Editing a minibinder against a peptidoglycan binding domain-containing protein

The target is a peptidoglycan binding domain-containing protein from Alphaproteobacteria.

Target sequence: MQVNAGGNAIKILQRLMQNFGQNLTVDGALGPKTCKIAHELWAQAPDHTVDAYGIARRNYYYQLADRRATSRKYARRRDGGKGGWIRRAEEFISPRFQLTDMEHQQRTASWA

Starting binder: MDEEIEKALNKAYKKFRKKLKKASSSSDDDDDDDDEKIDAMMNLIEYYLQLLADILRRARRRRRRRRR

Computed backbone of the complex, before any changes:
């Protein structure tokens, strides 16, 4: 079963909306209902919701690399530092919520 | 919701949907690097959400100025 990469990105958004109490289907489709909910939630707390999606994106990358060893190089550099996936996700996360280098190293310590 | 704000949000949504559809249909290259495609799609969504936040922050600032 092959999952559409764009669909996964939308599902992360939809799951986040469910966590904020919204009633919608996680179908990976950016339809009118998902768009309306995004506008309403983002209107309530624009900075917080942007941070929340960035954090969810970062967690998704770590979880994917947990499952797929071939994906680890995108999340962790050869020197142990943050990979491109993590750095790009954190561009949209407020600095106080970004991982320290030690936190990142601890998160990826179980990866061979 | 202010008509002008709603118009801006709808414009951003339509522009984003076009980019999303284009990215999905143009990826028939044989490199099959789902990991890079996942990141590109996440970036696209993140820029859309940032655009929403920018529009809505400006709308909140205008409301505050009118109340003073």
């Amino acid at each position: 079963m092959q999952v559409n990469a764009g669909g996964n990105a939308i599902k992360i958004l939809q799951r986040l909306m469910q966590n904020f109490g919204q009633n919608l289907t996680v179908d990976g489709a950016l339809g009118p209902k998902t768009c309306k909910i995004a506008h309403e939630l983002w209107a309530q707390a624009p900075d917080h919701t942007v941070d929340a999606y960035g954090i969810a994106r970062r967690n998704y990358y770590y979880q994917l690399a947990d499952r797929r060893a071939t994906s680890r190089k995108y999340a962790r550099r050869r020197d142990g530092g943050k990979g491109g996936w993590i750095r790009r996700a954190e561009e949209f996360i407020s600095p106080r919520f970004q991982l320290t280098d030690m936190e990142h190293q601890q998160r990826t310590a179980s990866w061979a | 919701m202010d008509e002008e704000i709603e118009k801006a949000l709808n414009k951003a949504y339509k522009k984003f949907r076009k980019k999303l559809k284009k990215a999905s249909s143009s990826s028939d290259d044989d490199d099959d690097d789902d990991d890079e495609k996942i990141d590109a799609m996440m970036n696209l969504i993140e820029y859309y959400l940032q655009l929403l936040a920018d529009i809505l922050r400006r709308a909140r600032r205008r409301r505050r100025r009118r109340r003073r």

Every structure here is computed, and every verdict on binding is a prediction from the modeled interface, not a measurement.

The first candidate carries L9I and Y13F in the binder's first helix, and the calculation disfavors it. L9 rests on target H39, while Y13 lies against target L30 and C35 and hydrogen-bonds to the L30 backbone. Phenylalanine lacks the tyrosine hydroxyl, but the variant has no reliable pose, and neither edit can be singled out.

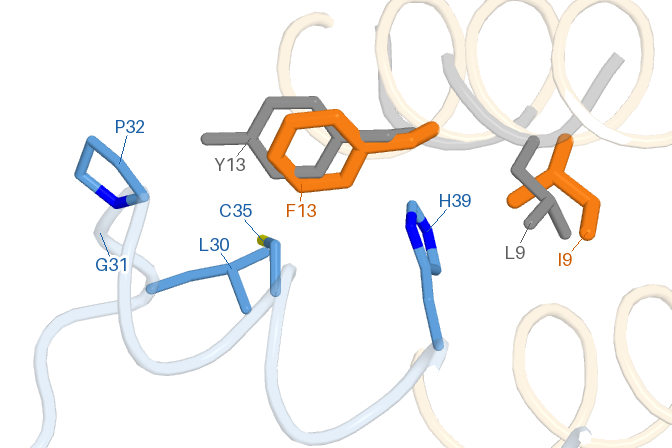
Y13F and L9I near target L30, C35 and H39, with old side chains gray, new ones orange and target residues blue. Each close-up shows one of several predicted models, with close polar atoms joined by dashes; the text counts only contacts that most of the models share.

With M1L, M42L and E46A, the predicted effect is positive, and this becomes the best design so far. Position 1 stays off the interface. In the second helix, L42 keeps methionine's contacts with target A9, I12, R57, Y60 and Y61, and A46 takes over from glutamate against target Y53 and F92. Removing a charge beside those rings may help, though the edits share the credit. Binder Y13 loses its hydrogen bond.

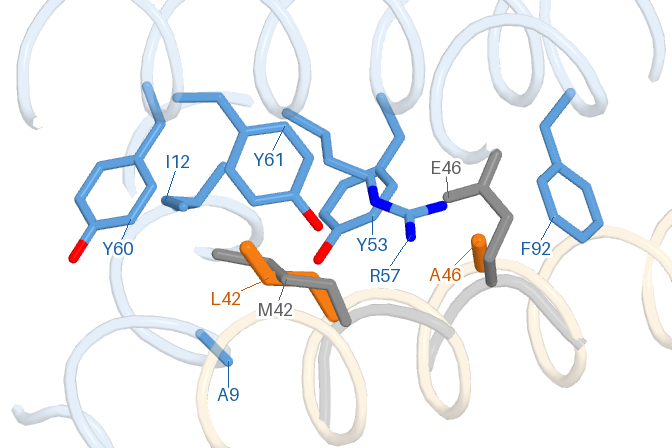
M42L and E46A with target A9, I12, Y53, R57, Y60, Y61 and F92.

Q50R leaves the prediction essentially unchanged, so glutamine stays. Both side chains lie against target F92, and arginine adds a hydrogen bond to the backbone of target E91. Such a bond may gain little over one made with water.

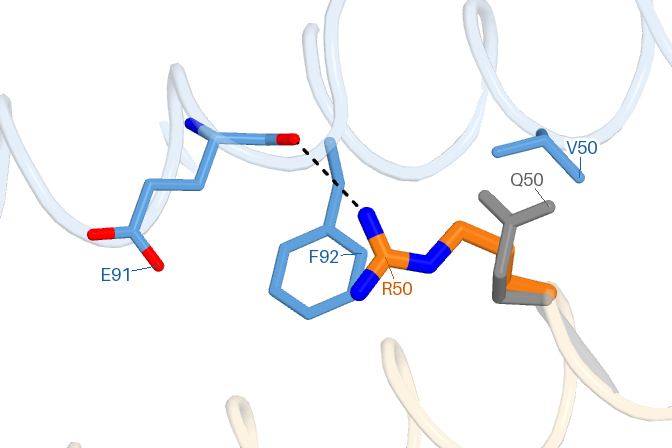
Q50R near target V50, E91 and F92.

L20F is favored by the calculation and is carried forward. From the first helix, leucine reaches only target L30, whereas phenylalanine also meets G6 and I10. The larger ring probably fills nonpolar space between the target's loop and helix.

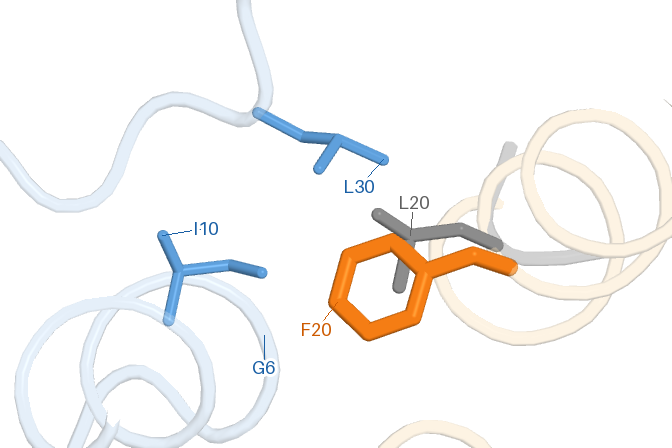
L20F beside target G6, I10 and L30.

The D39N candidate is less likely to bind, by the model. Binder D39 forms salt bridges with target R57 and R88, hydrogen-bonds to Y61 and lies against W85. Asparagine still hydrogen-bonds to R57 and Y61 but loses the salt bridges and the packing. Since the side chains are nearly the same size, the missing charge is the likely cause.

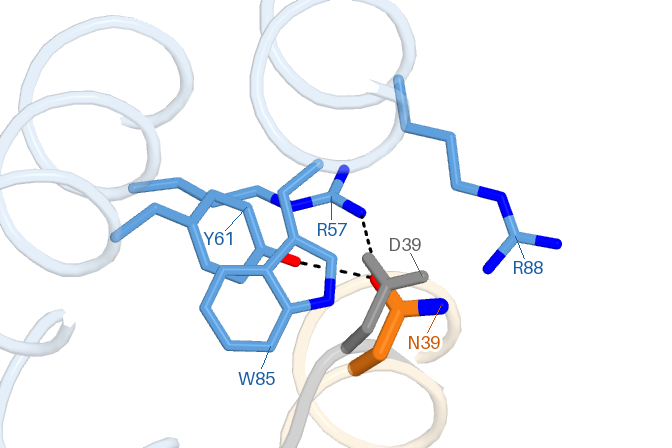
D39N among target R57, Y61, W85 and R88.

For L9F, K37F and L52V together, the predicted effect is strongly negative. In the best design so far, L9 touches target H39, K37 touches target A5, and L52 sits against target A38, H39 and W42. Both sites beside H39 change shape at once, but with no dependable pose, the cause remains open.

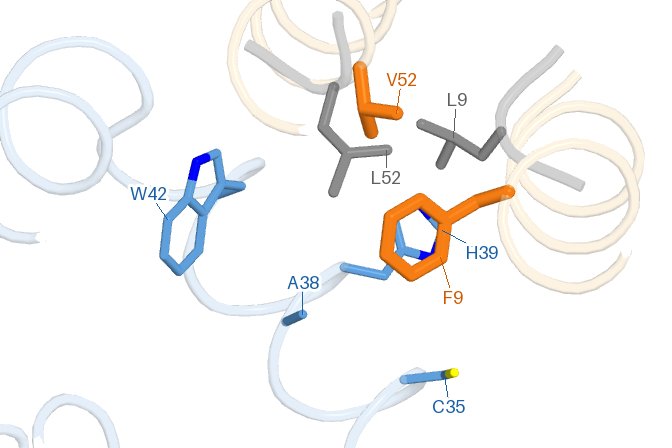
L52V and L9F around target C35, A38, H39 and W42.

F20R is heavily disfavored by the calculation, and the model cannot place the binder with confidence. The ring it removes covers target G6, I10 and L30. That patch offers no charged partner, so it is probably a poor home for arginine.

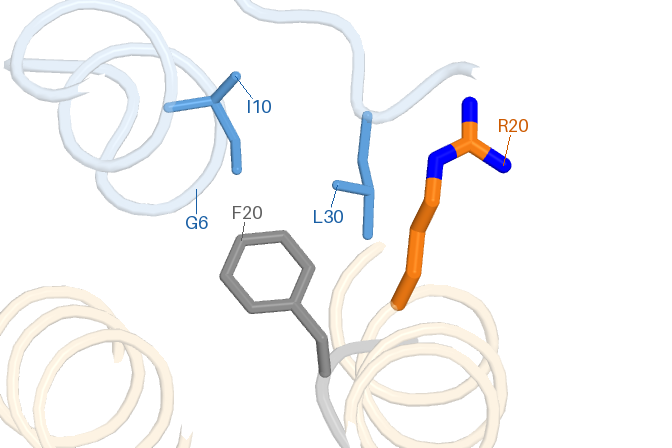
F20R laid onto the earlier design's pose, with target G6, I10 and L30.

Y13E makes binding more likely, by the model, and is kept. Glutamate touches target C35 just as tyrosine does, but nearby binder R17 now hydrogen-bonds to the backbone of target L30 and G31. The benefit may be indirect: one helical turn away, glutamate could help position that arginine.

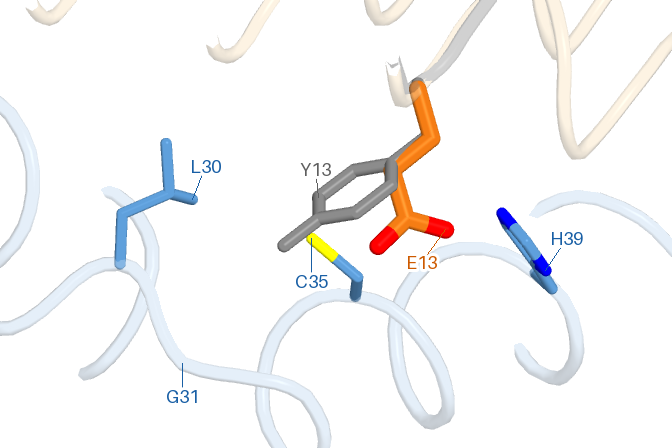
Y13E near target L30, G31, C35 and H39.

The calculation disfavors L49I. Both residues meet target W42 and Y53 and make a backbone hydrogen bond to W42, but isoleucine trades contact with target L13 for V50. Branching closer to the backbone may fit this site less well, and it is also less favorable in a helix.

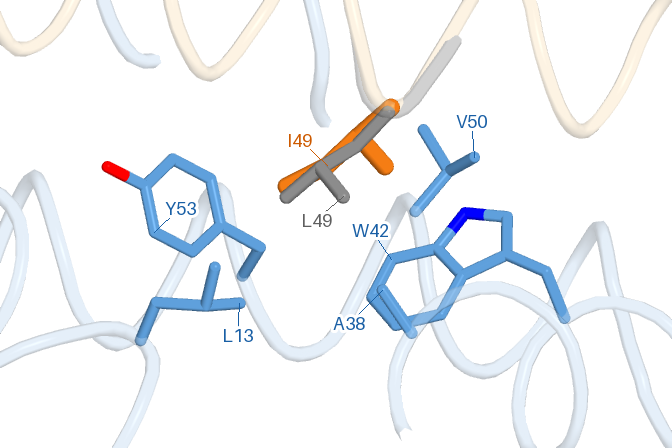
L49I among target L13, A38, W42, V50 and Y53.

Pairing K37F with L56Y has a negative predicted effect. F37 still touches target A5, and Y56 keeps leucine's contacts with target H39, W42 and A43 while adding a hydrogen bond to H39. Meanwhile, binder E13, F16 and R17 lose contacts at target C35 and L30. The added bulk may loosen the first helix, though either edit could be responsible.

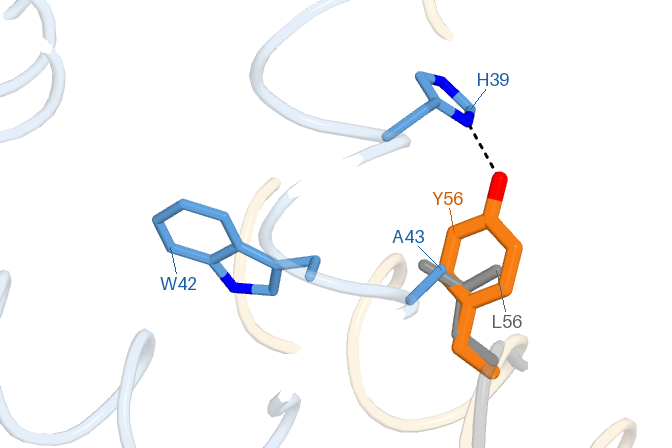
L56Y beside target H39, W42 and A43.

M41L with Y47V is favored by the calculation, and both edits join the best design so far. L41 holds on to target A5 but lets go of G6, and V47 settles against target F92, which tyrosine only grazes. Binder F20 gains target A9, while binder I45 loses target I10. A closer fit is plausible, but the contacts do not show which edit matters.

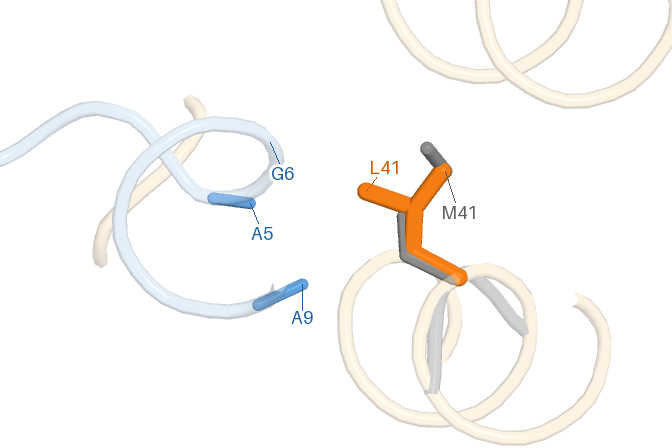
M41L near target A5, G6 and A9.

The candidate with D33E, D35F and L56A is less likely to bind, by the model. Position 33 makes no lasting contact. F35 still lies against target S71, Y74 and W85, but gives up aspartate's salt bridge to R68 and its hydrogen bonds to S71 and W85. A56 hardly reaches target W42 and loses A43. Both the polar and the nonpolar losses could contribute.

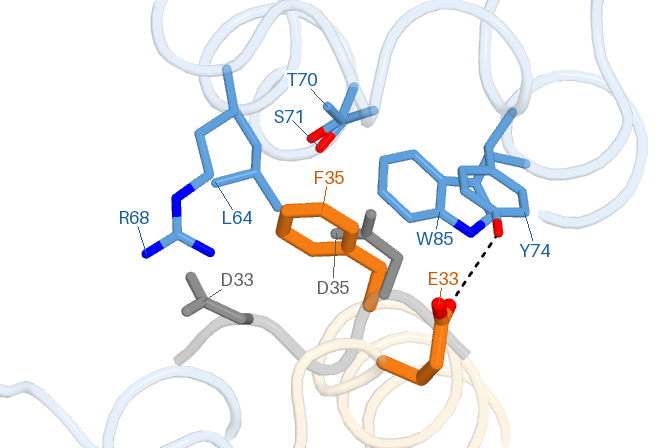
D35F and D33E, with target L64, R68, T70, S71, Y74 and W85.

Combining F20R and D39E gives a sharply negative predicted effect and no trustworthy pose. Glutamate keeps the charge that pairs with target R57 and R88, on a longer side chain. But F20R fares very poorly alone, so this says little about whether position 39 accepts the extra length.

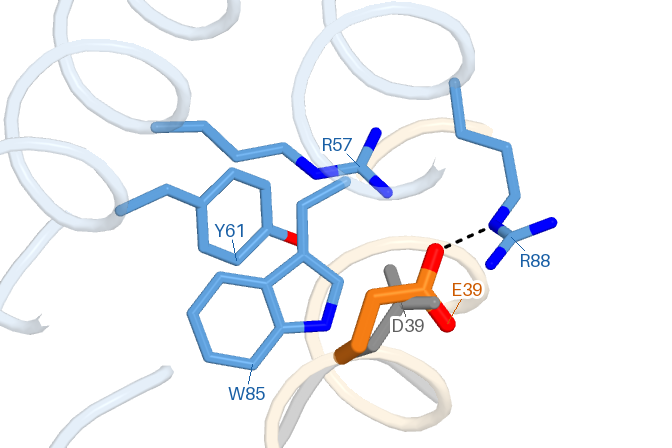
D39E with target R57, Y61, W85 and R88.

L9A, D39M and L42F are strongly disfavored as a set. Position 9 only brushes target H39 either way. F42 keeps leucine's partners and adds target Y53, though it may crowd them. M39 lies against target W85 and R88 without the salt bridges or the hydrogen bond to Y61. That echoes D39N, although it cannot be assigned the whole loss.

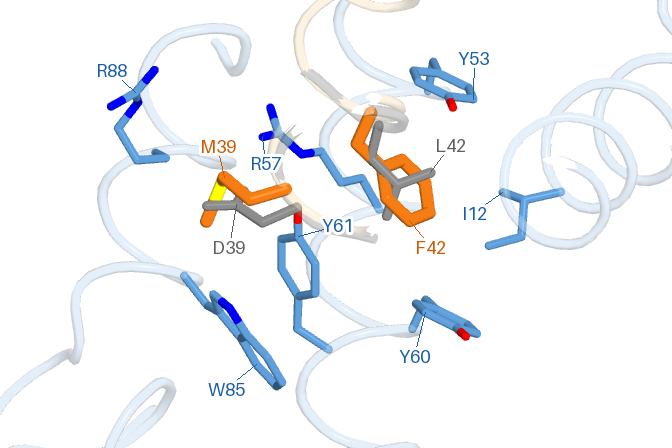
L42F and D39M among target I12, Y53, R57, Y60, Y61, W85 and R88.

By the model, D35L, N43Q and L56A together make binding less likely. L35 retains only target W85, losing R68, S71 and Y74. Q43 preserves asparagine's hydrogen bond to target R57, and A56 touches target A43 but no longer W42. As before, removing the charge at 35 comes with shortening 56, so their costs cannot be separated.

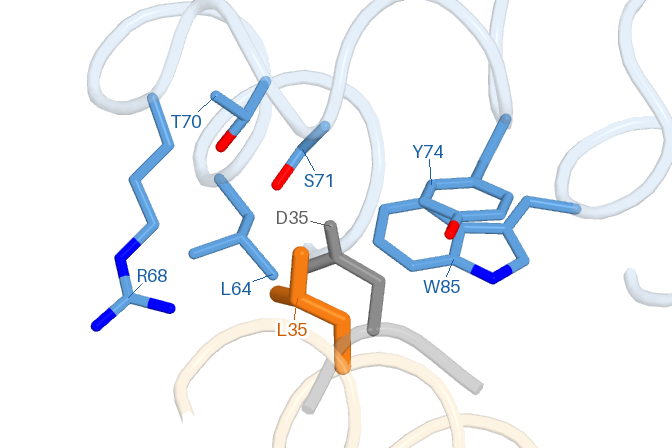
D35L near target L64, R68, T70, S71, Y74 and W85.

The predicted effect of I5A with D31E is positive, and both are retained. Neither position touches the target consistently before or after, so the contacts do not explain the gain. Alanine and glutamate both form helices more readily than the residues they replace, which might steady the binder.

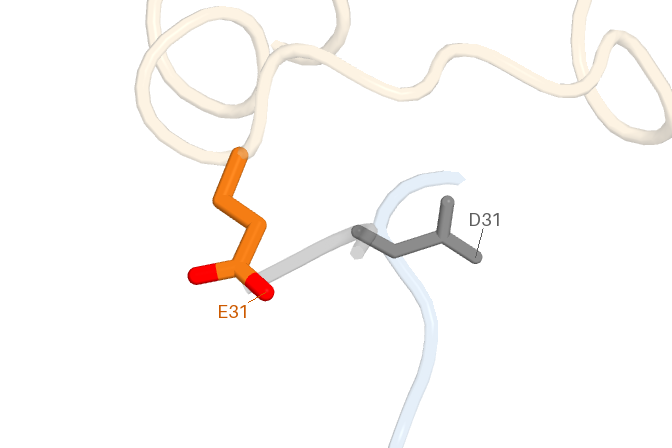
D31E with the old binder laid onto the new pose and no target residue close enough to draw.

With L42N and N43F, the binder is far less likely to bind, by the model, and its pose shifts. N42 leaves the site formed by target A9, I12, R57, Y60 and Y61 and only skims N59 and Q63. F43 loses the hydrogen bond to target R57 and finds no steady partner. A polar group in a largely nonpolar site and a ring in place of a hydrogen-bonding amide could each be disruptive.

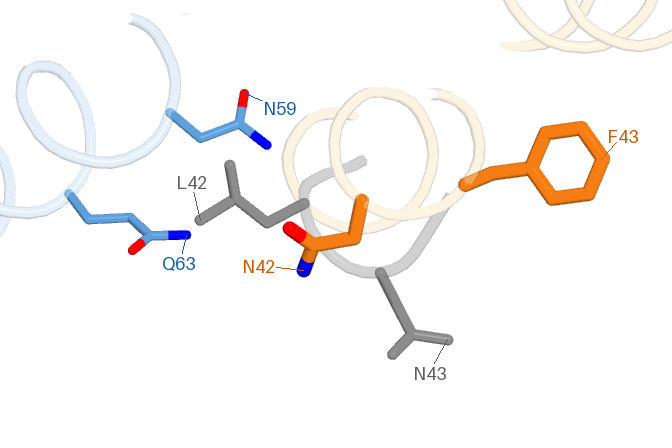
L42N and N43F, with the old binder laid onto the new pose and target N59 and Q63 drawn.

The best design overall carries M1L, I5A, Y13E, L20F, D31E, M41L, M42L, E46A and Y47V. The calculation favors it greatly over the start and models its interface with confidence.

Final binder: LDEEAEKALNKAEKKFRKKFKKASSSSDDDEDDDDEKIDALLNLIAVYLQLLADILRRARRRRRRRRR

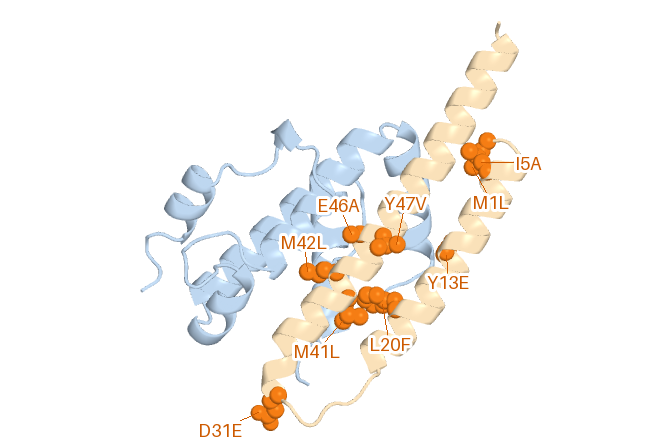
The final complex, with the target pale blue, the binder pale orange and side chains changed from the start as orange spheres.

Against this target, the predictions favor a binder whose second helix combines acidic anchors with well-fitted nonpolar side chains. The clearest anchor is aspartate at 39, between target R57 and R88, where even asparagine is disfavored. Aspartate at 35, facing target R68 and S71, also looks worth keeping, though it is only ever changed alongside other residues.

Leucine is preferred to isoleucine at 49, against target W42 and Y53. Evidence from combined edits supports leucine at 42, near target I12, Y60 and Y61, and at 52 and 56 along target W42. It also supports asparagine at 43 for target R57, and small nonpolar residues at 46 and 47 beside target F92.

On the first helix, the predictions favor phenylalanine at 20 over target G6, A9, I10 and L30, and glutamate at 13, with binder R17 bonding to the target's L30 and G31 backbone. They argue against arginine at 20, against neutralizing the acidic anchors, and against assuming that an extra hydrogen bond or a larger side chain will help by itself.